# Nanobody variants against rat S100-A8

The target is protein S100-A8 from Rattus norvegicus: ATELEKALSNVIEVYHNYSGIKGNHHALYRDDFRKMVTTECPQFVQNKNTESLFKELDVNSDNAINFEEFLVLVIRVGVAAHKDSHKE

The starting nanobody, numbered sequentially along its chain as the target is: ELQLVESGGGLVQAGGSLTVSCAASGRLSSYTYTGWSRQAPGKERELVAVIRKFNNISYADTVKGRFTISRDNAKNTLYLQMNSLKPEDTAMYYCAAELITVNPKSYWGQGTQVTVSG

This is the structural model for those sequences.
């Protein structure tokens, strides 16, 4: 597998490690999301309100973060990290 | 190619216990999900229990507190300990391993029958 494919596969598997299963529905519910971001993105969230972040990412307002909404977080974290690496 | 073989099914009276096992031909710990599903006659297959790659476990609401999933990585074996069995638990129980990556793969066993009488 290519390096990009490996990276994307890791992102996919992180989502599935933290997502809850209610019936046949997989999603990051409020507590799942809090656990995931504090564990996986500690620097990104150290000065942020995780509840506000959850509400912002939950675009369809179903009180859960689907995979596409999770990728928005990944992009925001990636952009912030990339920006910080260039300012140093 | 992963091969999965279930065993340990049988007839058990309501309130009893039974452990089913799944022998794998390879490492189960490398899969995104490893777990058990069941299918009763005339019903859709349903997820029963799953261990995720980073060891988070989930159970269907209908079995929480009664069933325990475990995995022995040295033996490449997945277990489902079923306690307080009910007639509604009667089903064919399938072992599965799923890789959910950019190149997804899914492997299923042939199933082992569990029948709960009474």
């Amino acid at each position: 597998a290519t390096e990009l494919e490996k990276a994307l596969s890791n992102v996919i598997e992180v989502y599935h490690n933290y997502s809850g299963i209610k019936g046949n529905h997989h999603a990051l519910y409020r507590d799942d999301f809090r656990k995931m971001v504090t564990t996986e993105c500690p620097q990104f969230v150290q000065n942020k309100n995780t509840e506000s972040l959850f509400k912002e990412l939950d675009v369809n307002s179903d009180n859960a973060i689907n995979f596409e909404e999770f990728l928005v977080l990944v992009i925001r974290v990636g952009v912030a990290a990339h920006k910080d690496s260039h300012k140093e | 190619e992963l091969q999965l073989v279930e065993s340990g099914g049988g007839l058990v009276q309501a309130g009893g216990s039974l452990t089913v096992s799944c022998a794998a031909s390879g490492r189960l710990s490398s899969y995104t999900y490893t777990g058990w599903s069941r299918q009763a006659p005339g019903k859709e297959r349903e997820l029963v229990a799953v261990i995720r790659k980073f060891n988070n476990i989930s159970y269907a609401d209908t079995v929480k507190g009664r069933f325990t999933i475990s995995r022995d990585n040295a033996k490449n074996t997945l277990y489902l300990q079923m306690n307080s069995l009910k007639p509604e638990d009667t089903a064919m129980y399938y072992c599965a391993a799923e890789l959910i990556t950019v190149n997804p793969k899914s492997y299923w066993g042939q199933g082992t029958q569990v029948t709960v009488s009474g």

All structures here are computed, and the changes in binding drawn from them are predictions that no experiment has checked.

## 1. Position 102

Lysine in place of Val102, in the nanobody's CDR3 loop, is predicted to weaken binding. Valine rests against target Glu5, and its backbone hydrogen-bonds to target Ser9. Although a positive charge might seem to suit the glutamate, the variant has no reliable placement on the target, so its contacts cannot explain the loss. The starting design remains the template, the best design so far, on which the next mutation is made.

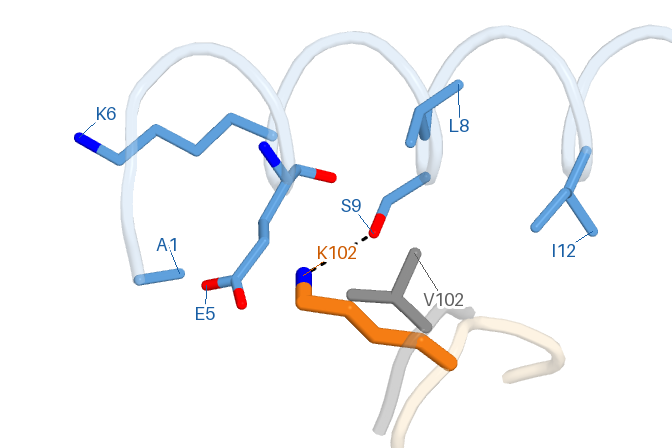
Lysine in place of Val102 near target Glu5, Leu8 and Ser9, with the old side chain gray, the new one orange and target residues blue. The close-ups each come from a single predicted structure, whose polar contacts are dashed; the text follows the consensus of the predictions, so the two can differ.

## 2. Position 99

Lysine in place of Leu99, in CDR3, leaves predicted binding about the same. Both side chains only graze target Glu13, and the lysine forms no salt bridge. Simply bringing an opposite charge nearby appears insufficient, and the template keeps leucine.

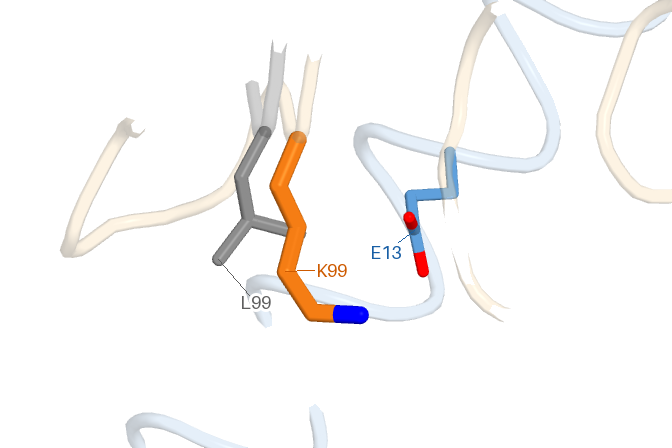
Lysine in place of Leu99, beside target Glu13.

## 3. Positions 33 and 100

Arginine in place of Tyr33 in CDR1, together with tyrosine in place of Ile100 in CDR3, is predicted to strengthen binding. Tyr33 lies against target His16 and His26 and hydrogen-bonds to both, whereas arginine keeps only a bond to His26. At position 100, both residues contact target His16, where an aromatic ring may fit the flat histidine better. Neither mutation can be credited alone, and both enter the template.

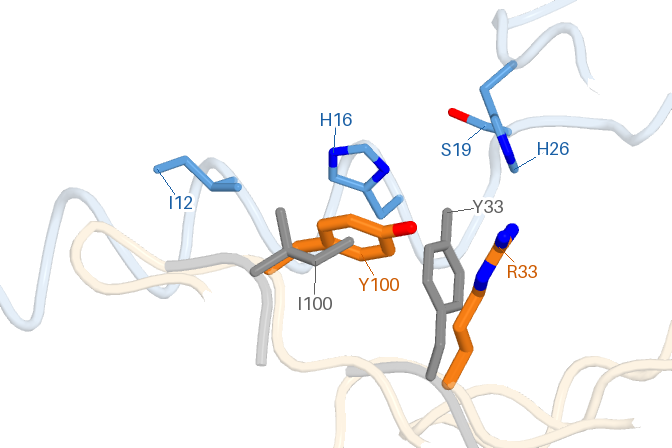
Arginine in place of Tyr33 and tyrosine in place of Ile100, with target His16 and His26.

## 4. Positions 52 and 99

This trial puts histidine in place of Arg52 in CDR2 and aspartate in place of Leu99, and predicted binding weakens. Arginine hydrogen-bonds to the target backbone at His16, Asn17 and Ser19. Histidine retains only the first bond, though it still leans on Asn17, while aspartate loses leucine's faint contact with target Glu13. Either mutation could be responsible, and neither is kept.

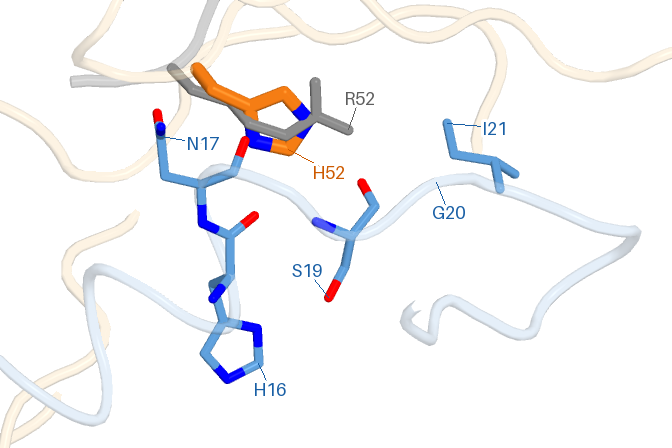
Histidine in place of Arg52, with target His16, Asn17 and Ser19.

## 5. Position 101

With asparagine in place of Thr101, in CDR3, binding is predicted to weaken. Threonine sits against Ser9 and Glu13, one turn apart on a target helix, but asparagine contacts only Ser9. Binder Thr32 also loses its hydrogen bond and packing with target Glu13, suggesting that position 101 helps seat CDR1. Threonine stays.

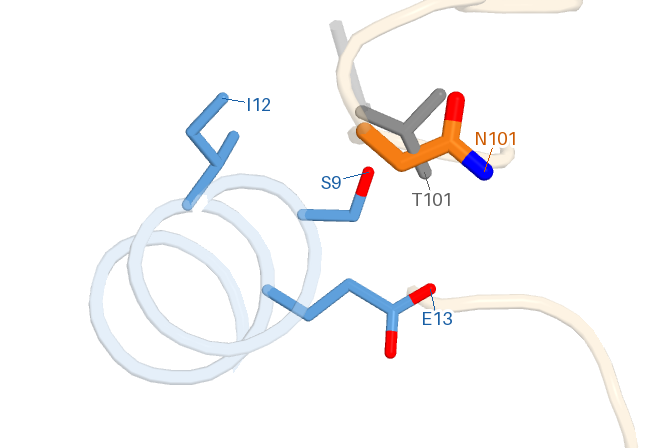
Asparagine in place of Thr101, with target Ser9, Ile12 and Glu13.

## 6. Positions 32 and 33

Serine in place of Thr32 and lysine in place of Arg33, both in CDR1, are together predicted to weaken binding. Serine preserves the hydrogen bond to target Glu13 but, lacking threonine's methyl group, no longer packs against it. Lysine keeps the bond to target His26 and adds contact with target His16. The lost packing may matter, but the two effects cannot be separated. The template is unchanged.

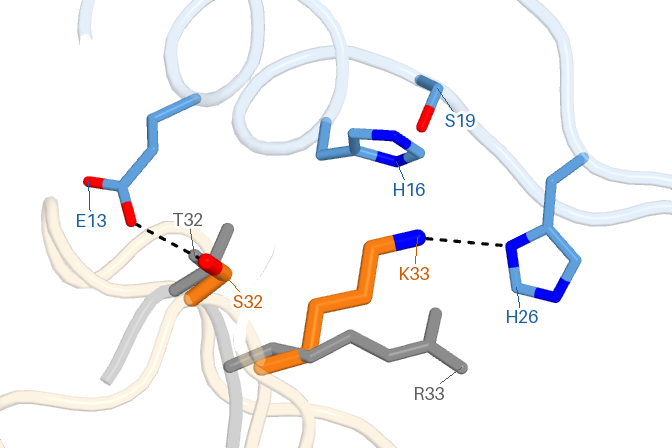
Serine in place of Thr32 and lysine in place of Arg33, with target Glu13, His16 and His26.

## 7. Position 54

Histidine in place of Phe54, in CDR2, makes little difference to predicted binding. Phenylalanine rests on target Asn17, while the smaller, more polar ring finds no lasting contact. That packing seems to contribute little in this template, which retains phenylalanine.

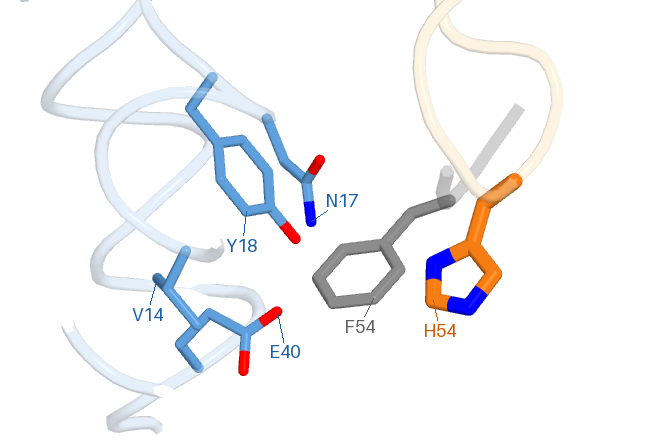
Histidine in place of Phe54, near target Val14, Asn17 and Tyr18.

## 8. Position 99

Tyrosine in place of Leu99 is predicted to weaken binding. Leucine's glancing contact with target Glu13 disappears, and nothing replaces it. So small a loss hardly explains the result; perhaps the bulky ring disturbs the shape of CDR3. Leucine is retained.

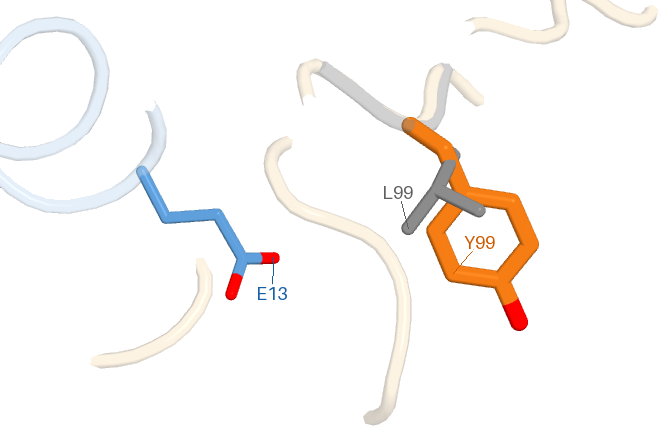
Tyrosine in place of Leu99, with target Glu13.

## 9. Position 53

Tyrosine in place of Lys53, in CDR2, is predicted to weaken binding greatly. Lysine forms a salt bridge with target Glu13, which a neutral ring cannot reproduce, and the variant cannot be positioned with confidence. The charge pair may be an anchor for the interface, and the template keeps it.

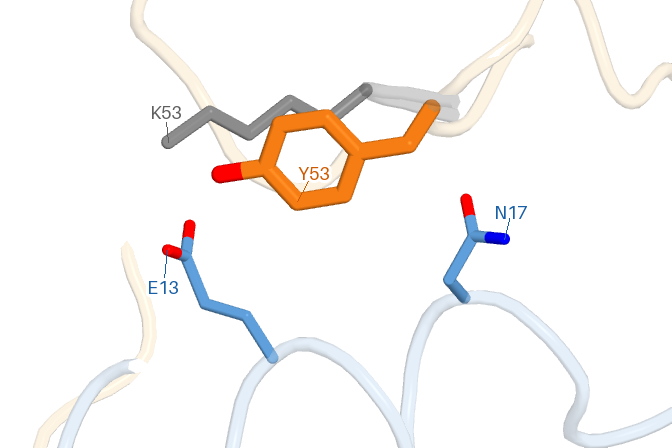
Tyrosine in place of Lys53, overlaid on the template's pose, with target Glu13 and Asn17.

## 10. Position 52

Histidine in place of Arg52, now alone, leaves predicted binding essentially unchanged. Histidine keeps the packing against target Asn17 and the bonds to the target backbone at His16 and Asn17, losing the one at Ser19. Meanwhile, binder Arg33 shifts its hydrogen bonding from target His26 to His25, which binder Leu47 now also touches, perhaps in compensation. The result points to aspartate at position 99, alone or in combination, as the liability in trial 4. Arginine stays in the template.

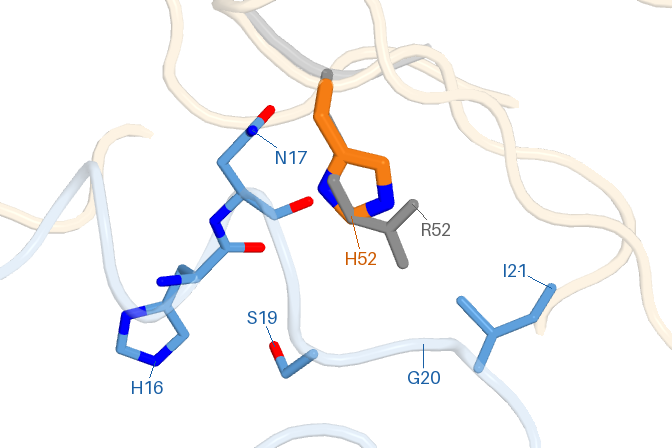
Histidine in place of Arg52, beside target His16, Asn17 and Ser19.

## 11. Position 30

Predicted binding holds steady with asparagine in place of Ser30, in CDR1. Serine merely brushes target Glu13 and asparagine has no consistent partner, as fits a position at the rim of the interface. The mutation is not carried forward.

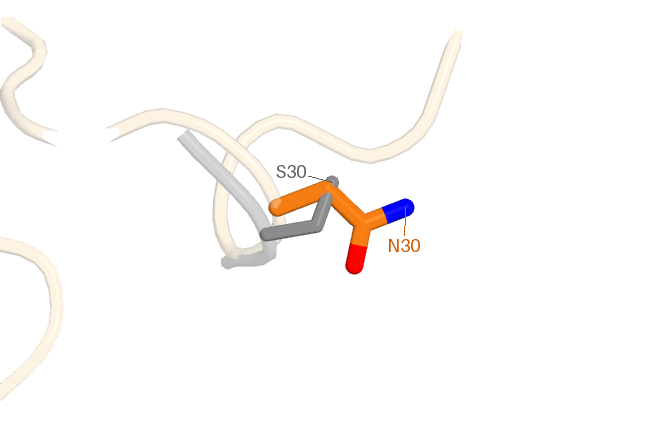
Asparagine in place of Ser30, with no target residue close enough to be drawn.

## 12. Position 100

Phenylalanine in place of Tyr100 is predicted to strengthen binding. Both rings lie against target His16, so the contacts do not reveal why. The only chemical difference is tyrosine's hydroxyl, which makes no hydrogen bond to the target and may be costly to remove from water. Phenylalanine joins Arg33 in the template.

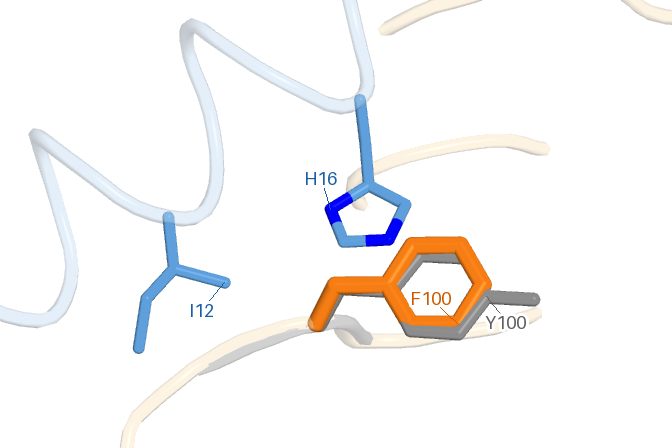
Phenylalanine in place of Tyr100, with target Ile12 and His16.

## 13. Position 52

Putting lysine in place of Arg52 weakens predicted binding. In this template, arginine hydrogen-bonds to the target backbone at His16 and Ser19. Lysine keeps the Ser19 bond and the packing against target Asn17, but gives up the His16 bond without gaining another. Since charge is conserved, the placement of hydrogen-bonding groups seems more important here. The template stands.

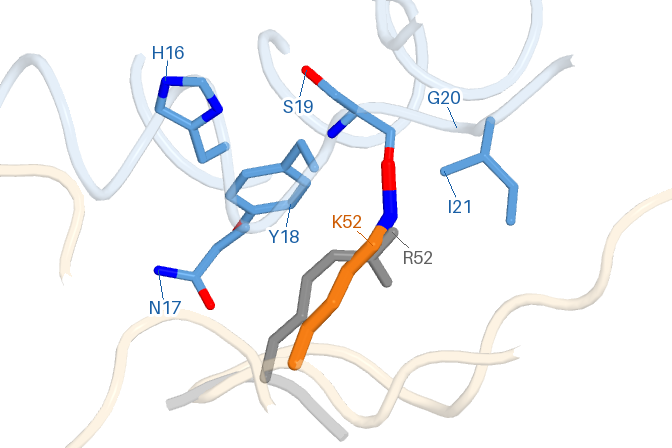
Lysine in place of Arg52, with target His16, Asn17 and Ser19.

## 14. Position 99

Binding is predicted to weaken with phenylalanine in place of Leu99. Like tyrosine, it loses the light touch on target Glu13 and gains nothing. Both rings fare poorly where flexible lysine is tolerated, suggesting a shape constraint within the nanobody. Leucine again stays.

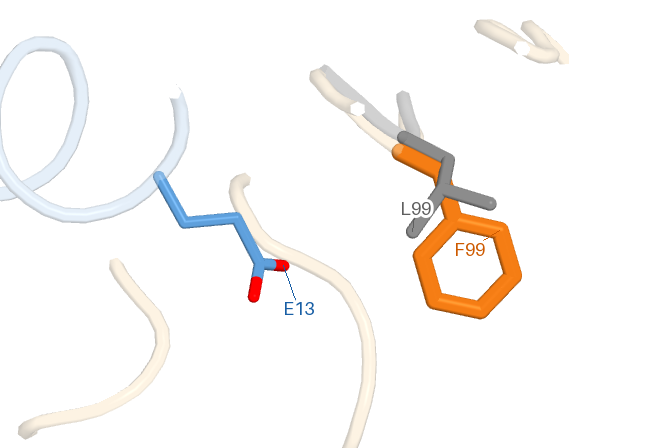
Phenylalanine in place of Leu99, with target Glu13.

## 15. Positions 32 and 33

Leucine in place of Thr32, combined with histidine in place of Arg33, is predicted to weaken binding sharply. In the current template, threonine packs against and hydrogen-bonds to target Glu13, while arginine only skims target His26. The variant has no dependable bound arrangement. Leucine's side chain cannot supply the hydrogen bond, a plausible cause, but histidine may share the blame. Both are discarded.

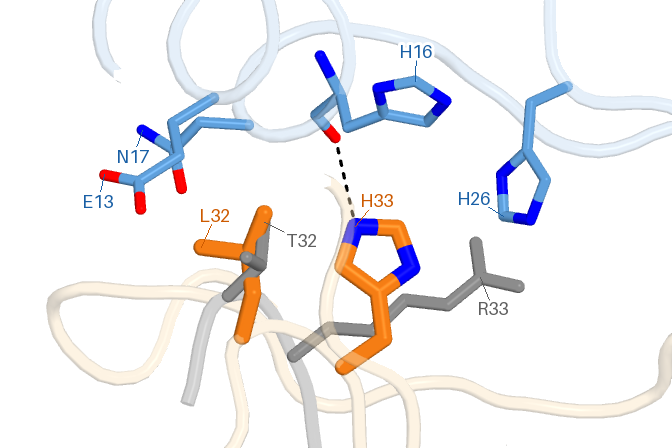
Leucine in place of Thr32 and histidine in place of Arg33, with target Glu13, His16 and His26.

## 16. Position 53

Serine in place of Lys53 brings a large predicted weakening of binding. Short and uncharged, serine cannot form the salt bridge to target Glu13, and the nanobody's placement again becomes uncertain. With a small and a large neutral residue both so costly, the missing charge is the likeliest common cause. Lysine remains.

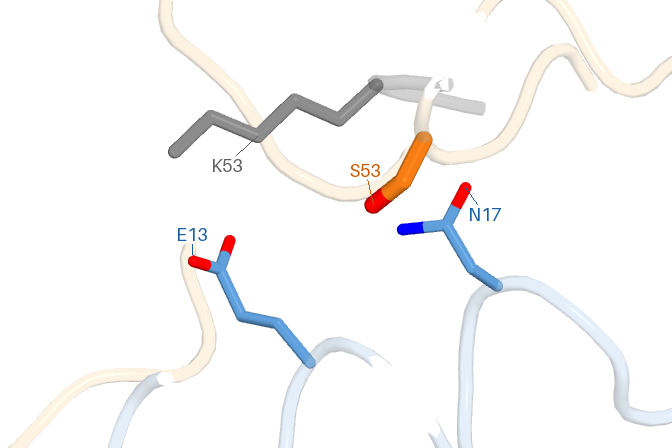
Serine in place of Lys53, overlaid on the template's pose, with target Glu13 and Asn17.

## 17. Positions 52 and 101

Asparagine in place of Arg52 and leucine in place of Thr101 are jointly predicted to weaken binding. Asparagine still rests on target Asn17 and bonds to its backbone instead of those of His16 and Ser19. Leucine preserves the contacts with target Ser9 and Glu13.

Elsewhere, binder Thr32 shifts its packing from target Glu13 to His16, binder Phe54 loses a backbone hydrogen bond to target Asn17, and binder Leu47 gains packing and a backbone bond with target Asn24. These mixed changes single out neither mutation, and neither is adopted.

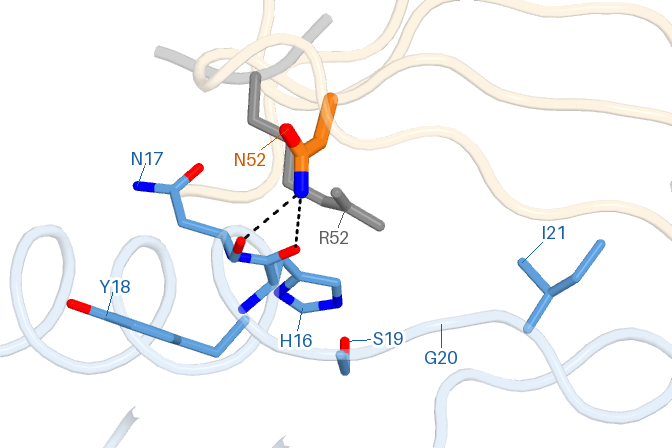
Asparagine in place of Arg52, with target His16, Asn17 and Ser19.

## 18. Position 52

Threonine in place of Arg52 is predicted to strengthen binding greatly. Where arginine reaches to the target backbone at His16 and Ser19, threonine hydrogen-bonds to both the backbone and side chain of target Asn17 while still packing against it. Binder Thr32 and Arg33 gain packing against target His16, and Arg33 also bonds to its backbone. The compact residue may both suit Asn17 and leave room for CDR1 to settle closer. The mutation is kept.

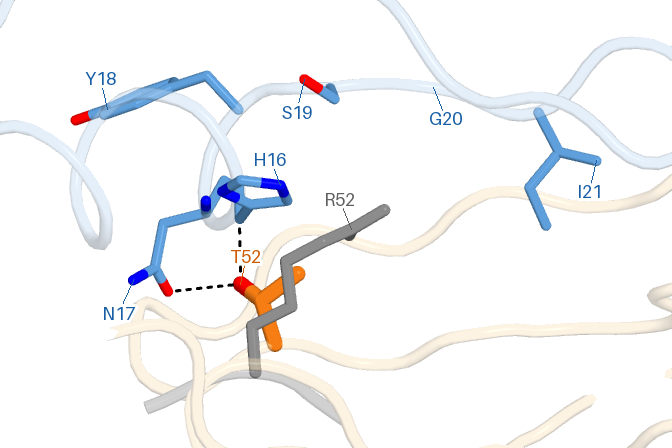
Threonine in place of Arg52, with target His16, Asn17 and Ser19.

## What the target wants from a binder

The best design overall carries arginine in place of Tyr33, threonine in place of Arg52 and phenylalanine in place of Ile100. It is predicted to bind far more strongly than the start, with moderate confidence in the modeled interface.

Its sequence is: ELQLVESGGGLVQAGGSLTVSCAASGRLSSYTRTGWSRQAPGKERELVAVITKFNNISYADTVKGRFTISRDNAKNTLYLQMNSLKPEDTAMYYCAAELFTVNPKSYWGQGTQVTVSG

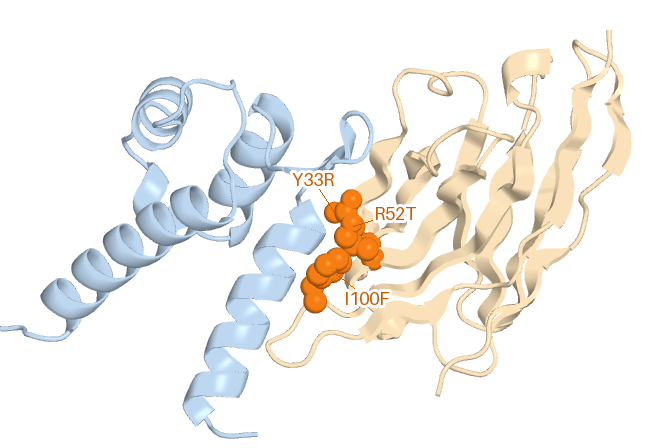
The final complex, with the target pale blue, the binder pale orange and side chains that differ from the start as orange spheres.

The predictions favor a binder that grips the target helix at Glu13, His16 and Asn17. Target Glu13 is best served by a positive charge at binder position 53, supported by threonines at 32 and 101. Target His16 is matched by phenylalanine at 100 and arginine at 33, although arginine's separate contribution is unknown. For target Asn17, the preferred partner is a small, hydrogen-bonding threonine at 52. Around this center, binder Val102 meets target Glu5, Leu8 and Ser9, while binder Leu47, Val50 and Ser58 cover target Ile21.

The predictions disfavor neutral residues at binder position 53, lysine at 52 or 102, asparagine at 101, and aromatic rings or probably aspartate at 99. They also argue against replacing binder Thr32 and Arg33 together, even with close chemical relatives.